# Variants of a nanobody against an IS110-like transposase domain

The target was the transposase IS110-like N-terminal domain-containing protein from Cyanophyceae.

Target sequence: MTKQWIGIDVSKKRLDIYIRPTGEAFSCDNTPAEIAQLVERLKTKNPTLVVLEATGKLHIEAATAIANAGIAIAVINPRQIRDFARAAGKLAKTDAIDAQILAHFAEVMQPSVRPLPSEQTQKLNDLVTRGSNAIL

Starting nanobody, numbered sequentially along the chain: QLQLVESGGGLVQAGGSMRLSCAASGTIITIVVGWHRQAPGKQRELVAKIFVDVTKLDDSVKGRFTISRDNTKNTVYLQMNSLKVEDTAVYYCAADGFGPGSETYWGQGTQVTVSS

The predicted pose of the binder on its target:
């Protein structure tokens, strides 16, 4: 089968998922129990890469669970996703980013995956606050 | 329509450095520009690509190669350090607009030969 590229749009209460090239889309709550179910569902897709954007701390639990399951995941700077969306002709200047755009970014750029920070590194990052995709 | 001209290739000893340039006939700000290479008898493979300030490097060249661009010259650079004999290939610049109906534009390629 062809490679699958997954975008996840993270909000406070909800995760929206989109899969390229199939066009499959679904949602779940941004809670530990729903995230665990999401991870098992994602495993059945054998995804090549999952992309989501940094959303303060809202994305961390989902990103961590997906990475711990051995699924390749990249957390991308919101500005870089917006630049991409505008170049692709998908957004006006003020439009919101969605899971489709994130999946398209995953396919086109195939951003590098980095090991998750250790527990000590995650605690330090929480104290210092960083605004780049290097926090992966 | 967009034209790409590679330069900077040639012969270099293993361990050496070389910089390739890809000059574009138009703006490269809103497109993906990449370097690919093809060794004799092998398939063309991605080496690196750049979109604005997002970069991707193939694992085989991470730590040795970097990709950058100069928007004022519409030029993308591939800096190759710590060159190995296995880096020997024809290096092609490619530009991809990734929108509907867009095409990938390829340069003619530049030979890089790394001698031991």
């Amino acid at each position: 089968m062809t490679k699958q590229w997954i975008g996840i749009d993270v909000s406070k209460k909800r995760l929206d998922i989109y899969i390229r090239p199939t066009g499959e889309a679904f949602s779940c709550d941004n809670t530990p129990a729903e995230i665990a179910q999401l991870v098992e569902r994602l495993k059945t897709k054998n995804p090549t890469l999952v992309v989501l954007e940094a959303t303060g701390k809202l994305h961390i639990e989902a990103a961590t669970a997906i990475a711990n399951a051995g699924i390749a995941i990249a957390v991308i700077n919101p500005r870089q996703i917006r630049d991409f969306a505008r170049a692709a002709g998908k957004l006006a200047k003020t439009d919101a980013i969605d899971a489709q755009i994130l999946a398209h970014f995953a396919e086109v750029m195939q951003p590098s995956v980095r090991p998750l920070p250790s527990e000590q590194t995650q605690k330090l990052n929480d104290l210092v606050t960083r605004g780049s995709n290097a926090i992966l | 329509q967009l034209q790409l001209v590679e330069s900077g290739g040639g012969l270099v000893q293993a361990g050496g450095s070389m910089r390739l340039s890809c000059a574009a006939s138009g703006t490269i700000i809103t497109i993906v520009v990449g370097w690919h290479r093809q060794a004799p008898g092998k398939q063309r493979e991605l080496v690196a690509k750049i979109f604005v300030d997002v970069t991707k490097l193939d694992d085989s060249v991470k730590g040795r190669f970097t990709i950058s661009r100069d928007n004022t010259k519409n030029t993308v650079y591939l800096q190759m350090n710590s060159l190995k004999v296995e880096d020997t290939a024809v290096y092609y610049c490619a530009a991809d607009g990734f929108g509907p109906g867009s095409e990938t534009y390829w340069g003619q390629g530049t030979q890089v030969t790394v001698s031991s």

All structures and outcomes described here were predicted by computation, and none was measured experimentally.

1. Arginine in place of Gly99, in the binder's CDR3, was predicted to be beneficial. Glycine had made no consistent contact, whereas arginine rested against target Ala88, so the gain probably came from added contact surface. The mutation was carried into the parent sequence, the best design so far and the basis for the next variant.

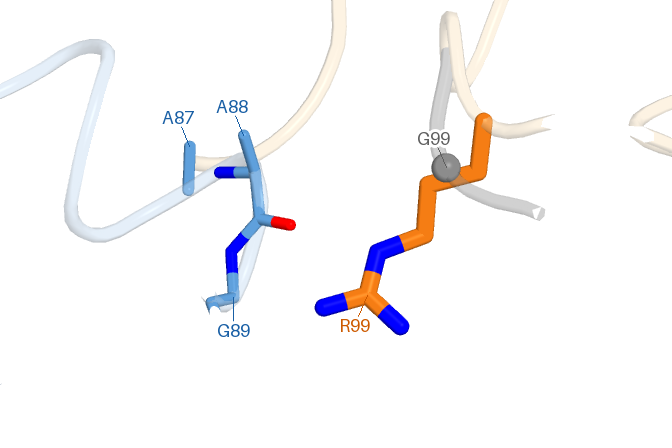
Arginine (orange) in place of binder Gly99 (gray), with target Ala87, Ala88 and Gly89 in blue. Each close-up shows one of several predicted models, with close polar atoms joined by dashes; a bond that most other predictions lack is treated as absent in the text.

2. Threonine in place of Lys49, in the binder's CDR2, gave a large predicted loss. Lysine had hydrogen-bonded to the backbone of target Val108 and lain against Met109. The variant could not be placed reliably on the target, perhaps because threonine was too short to reach that backbone.

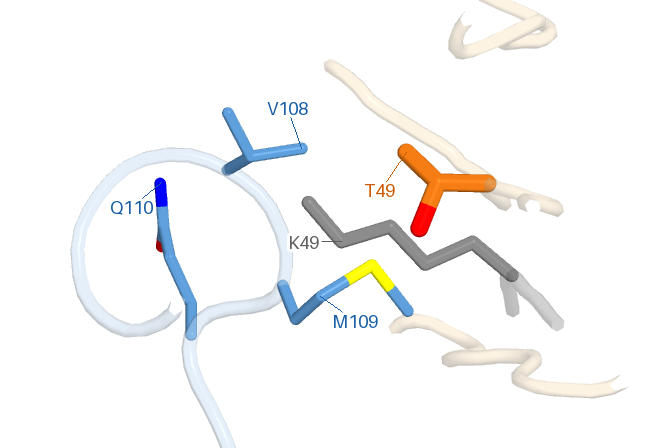
Threonine in place of binder Lys49, with target Val108, Met109 and Gln110.

3. Phenylalanine in place of binder Lys49 was strongly disfavored by the calculation, and no dependable complex emerged. The ring might have suited target Met109, but it could not donate a hydrogen bond. Both results at this position suggested a need for reach combined with a polar tip.

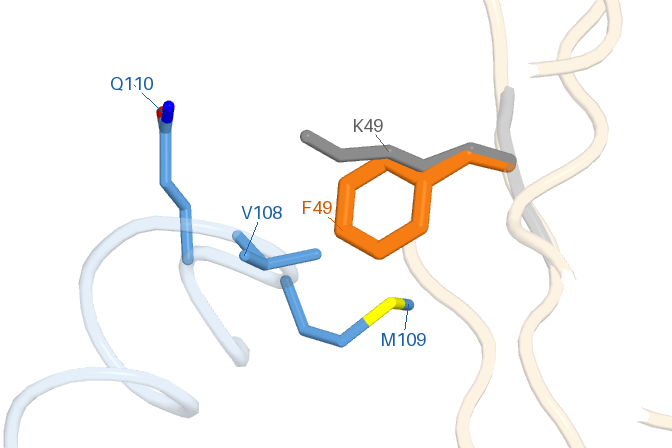
Phenylalanine in place of binder Lys49, overlaid on the parent pose beside target Val108, Met109 and Gln110.

4. With glutamate in place of Asp53, in the binder's CDR2, predicted binding was greatly reduced. Aspartate had formed a salt bridge with target Arg79 and had both hydrogen-bonded to and packed against Gln80. Glutamate preserved the charge yet left the binding mode uncertain, suggesting that an extra methylene group upset the geometry.

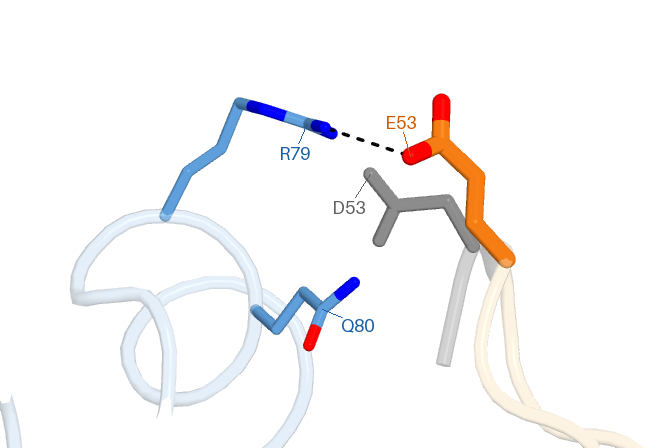
Glutamate in place of binder Asp53, with target Arg79 and Gln80.

5. The variant with arginine in place of Val54, in the binder's CDR2, was predicted to bind much more weakly. Valine had nestled among target Gln80, Phe105 and Met109, whereas arginine yielded no reliable complex. A long, charged side chain probably fitted poorly into this largely nonpolar patch.

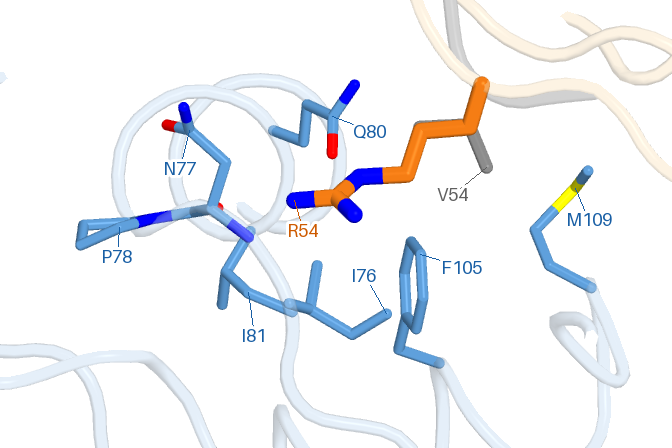
Arginine in place of binder Val54, overlaid on the parent pose near target residues including Gln80, Phe105 and Met109.

6. Valine in place of Thr30, in the binder's CDR1, was predicted to be strongly deleterious, and the binder's placement became uncertain. Threonine had only grazed target Ala87, and valine merely exchanged a hydroxyl for a methyl group. The contacts did not explain so large an effect.

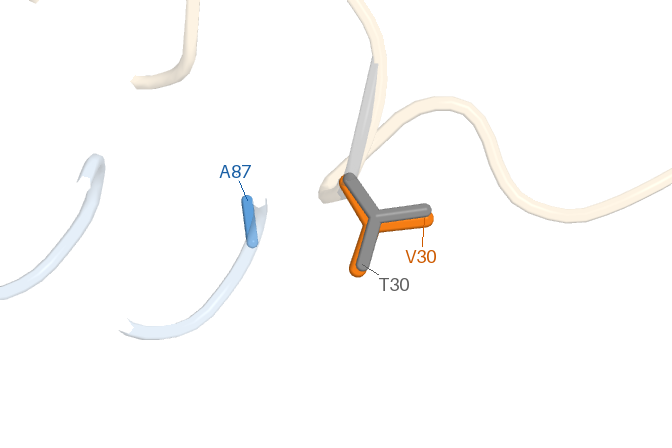
Valine in place of binder Thr30, overlaid on the parent pose beside target Ala87.

7. Leucine in place of Phe51, in the binder's CDR2, produced a large predicted loss. The ring had spanned target Asp83, Phe84, Ala87 and Met109, bridging two helical segments. Leucine gave no well-defined complex despite being hydrophobic, which suggested that the broad, flat shape of the ring mattered.

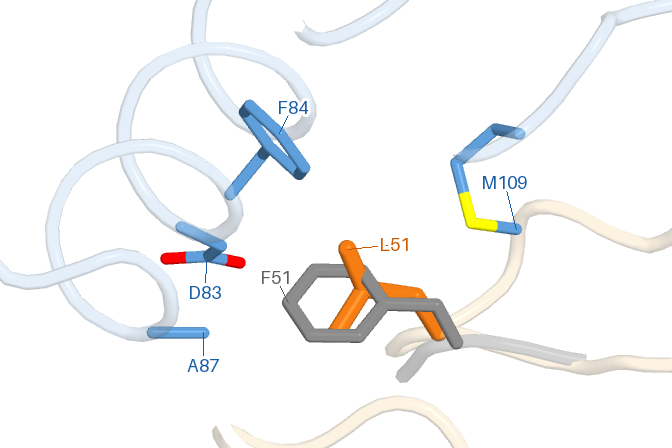
Leucine in place of binder Phe51, with target Asp83, Phe84, Ala87 and Met109.

8. Aspartate in place of Phe98, together with serine in place of Arg99, both in the binder's CDR3, was heavily disfavored by the calculation. Phenylalanine had covered target Phe84, Ala87, Ala88 and Val108, and arginine had met Ala88. The variant had no trustworthy bound structure. A carboxylate on this nonpolar surface was a plausible cause, but the effects of the two mutations could not be separated.

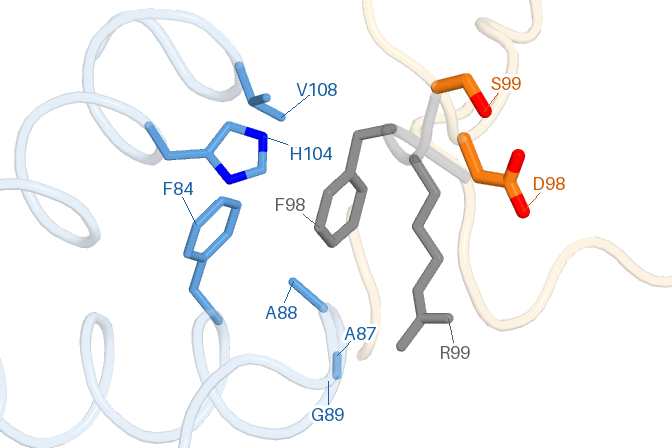
Aspartate and serine in place of binder Phe98 and Arg99, with target Phe84, Ala87, Ala88, Gly89, His104 and Val108.

9. Histidine in place of binder Asp53 sharply reduced predicted binding and left the complex unresolved. Bulkier than aspartate and lacking its negative charge, histidine presumably could not replace the salt bridge to target Arg79.

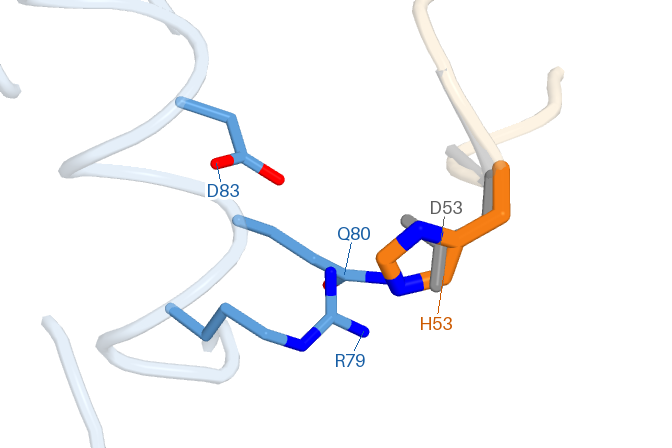
Histidine in place of binder Asp53, overlaid on the parent pose beside target Arg79, Gln80 and Asp83.

10. Isoleucine in place of binder Phe98 was favored by the calculation. It retained packing against target Phe84 and Ala88 but gave up that with Ala87 and Val108. The contacts alone did not account for the gain, although the result indicated that a nonpolar side chain here need not be aromatic. Ile98 joined Arg99 in the parent sequence.

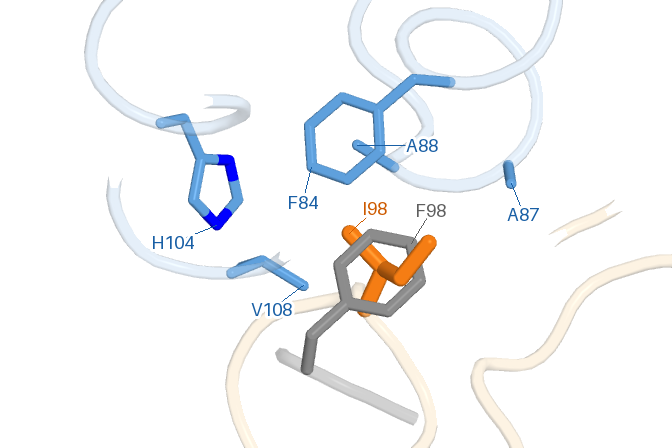
Isoleucine in place of binder Phe98, with target Phe84, Ala87, Ala88, His104 and Val108.

11. Asparagine in place of binder Asp53 was predicted to be highly deleterious. The salt bridge to target Arg79 and the hydrogen bond to Gln80 disappeared, leaving only a glancing contact with Gln80. Binder Lys56 also lost its hydrogen bond to the backbone of target Gln110. Since asparagine kept the size of aspartate and glutamate had kept its charge, the position appeared to require both.

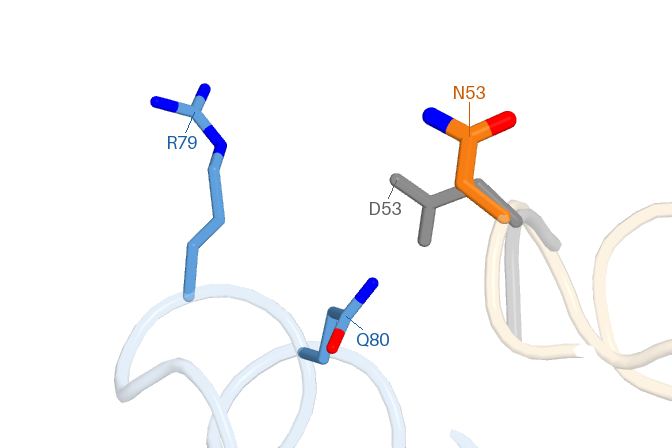
Asparagine in place of binder Asp53, with target Arg79 and Gln80.

12. Serine in place of Pro100, in the binder's CDR3, was predicted to be neutral. Neither residue made lasting contact with the target, and the loop apparently did not depend on the rigidity of proline. The parent sequence kept Pro100.

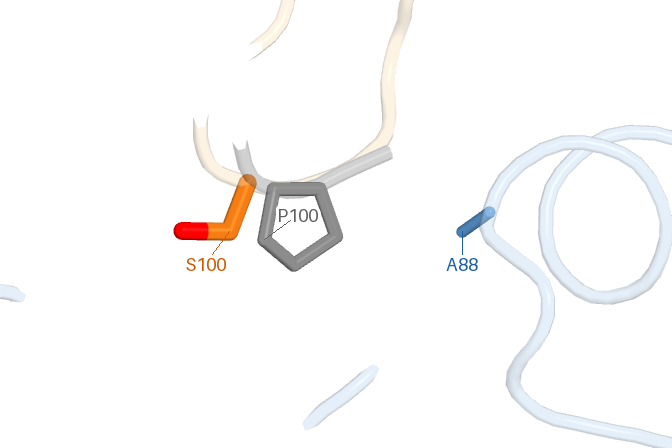
Serine in place of binder Pro100, with target Ala88.

13. The variant with tyrosine in place of both binder Val52 (CDR2) and Arg99 (CDR3) was predicted to bind far more weakly. Valine had only brushed target Asp83, while arginine had leaned on Ala88. No convincing bound arrangement was found with the tyrosines. Either ring might have crowded the interface or altered its loop, but neither was tested alone.

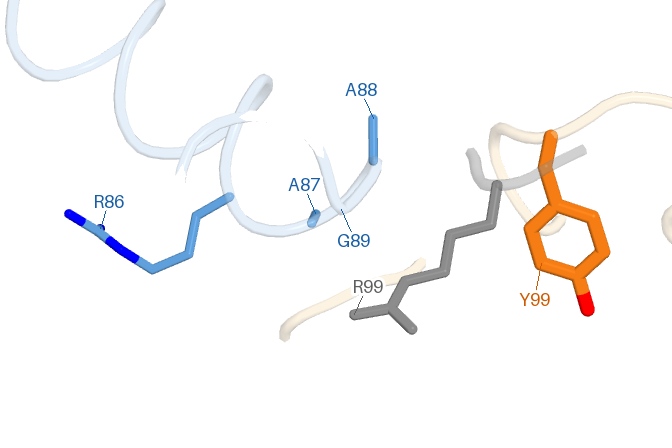
Tyrosine in place of binder Arg99, with target Arg86, Ala87, Ala88 and Gly89.

14. With glycine in place of binder Thr30, predicted binding was essentially unchanged. Glycine, like threonine, made only marginal contact with target Ala87, and binder Arg99 gained packing against target Gly89 without net benefit. The threonine side chain thus seemed dispensable, so loss of its hydroxyl alone was unlikely to explain the valine result. The mutation was not retained.

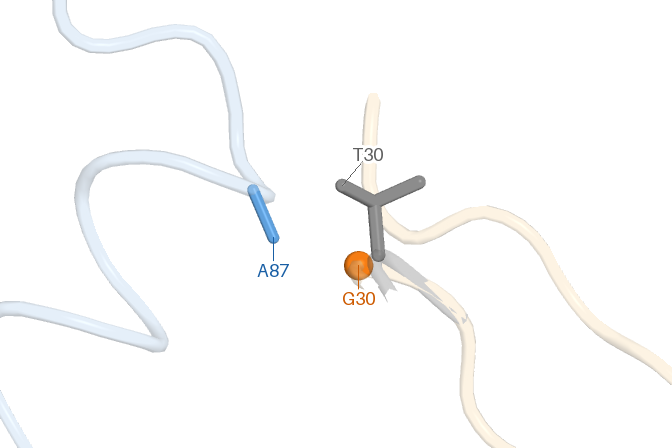
Glycine in place of binder Thr30, with target Ala87.

15. Aspartate in place of binder Thr30, combined with leucine in place of binder Ile98, gave a predicted gain. Aspartate packed against target Ala87, which threonine had scarcely reached. Leucine kept the contacts with target Phe84 and Ala88 and recovered those with Ala87 and Val108. Fuller coverage of this surface may have been responsible, though neither mutation could be credited individually. Both were retained.

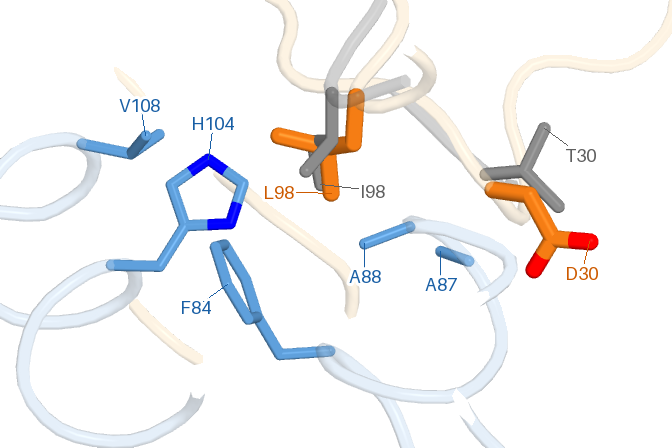
Aspartate and leucine in place of binder Thr30 and Ile98, with target Phe84, Ala87, Ala88, His104 and Val108.

Variant 15 was the best design overall and was predicted to bind far more tightly than the starting nanobody. It carried aspartate in place of Thr30, leucine in place of Phe98 and arginine in place of Gly99. Its interface was modelled with confidence and preserved the original CDR2 contacts.

Final sequence: QLQLVESGGGLVQAGGSMRLSCAASGTIIDIVVGWHRQAPGKQRELVAKIFVDVTKLDDSVKGRFTISRDNTKNTVYLQMNSLKVEDTAVYYCAADGLRPGSETYWGQGTQVTVSS

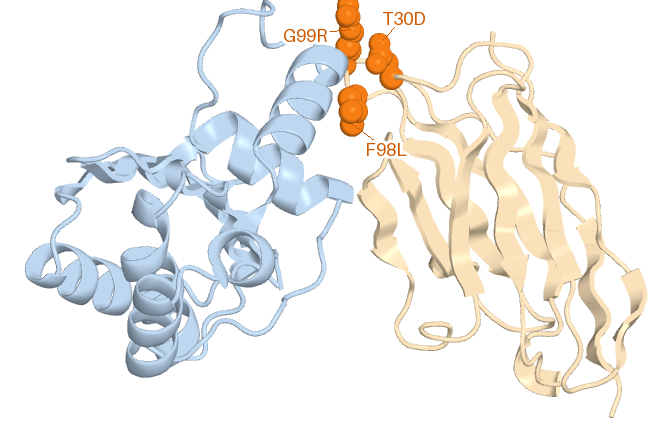
The whole final complex, with the target in pale blue, the binder in pale orange and the side chains that differ from the start as orange spheres.

Against this target, the predictions favored a binder that covered the nonpolar helical surface of target Phe84, Ala87, Ala88, Phe105, Val108 and Met109 and made precise polar contacts beside it. In the binder's CDR2, this meant a long hydrogen-bond donor (Lys49) for the target Val108 backbone, an aromatic ring (Phe51) across the helices, a short carboxylate (Asp53) for target Arg79 and Gln80, and a compact nonpolar residue (Val54) near target Phe105. In the final model, binder Val32 also packed against target Met109, while binder Lys56 and framework Lys62 hydrogen-bonded to the target's Gln110 backbone and Ser112, respectively, although these positions were never varied.

In the binder's CDR3, the calculations favored a branched aliphatic side chain at position 98 and arginine over glycine at 99, and they accepted proline or serine at 100. Binder position 30 accommodated threonine, glycine or, alongside Leu98, aspartate. The predictions argued against valine at 30, a short or aromatic residue at 49, leucine at 51, altered length or charge at 53, and arginine at 54. They also disfavored Asp98 with Ser99 and Tyr52 with Tyr99, each examined only as a pair.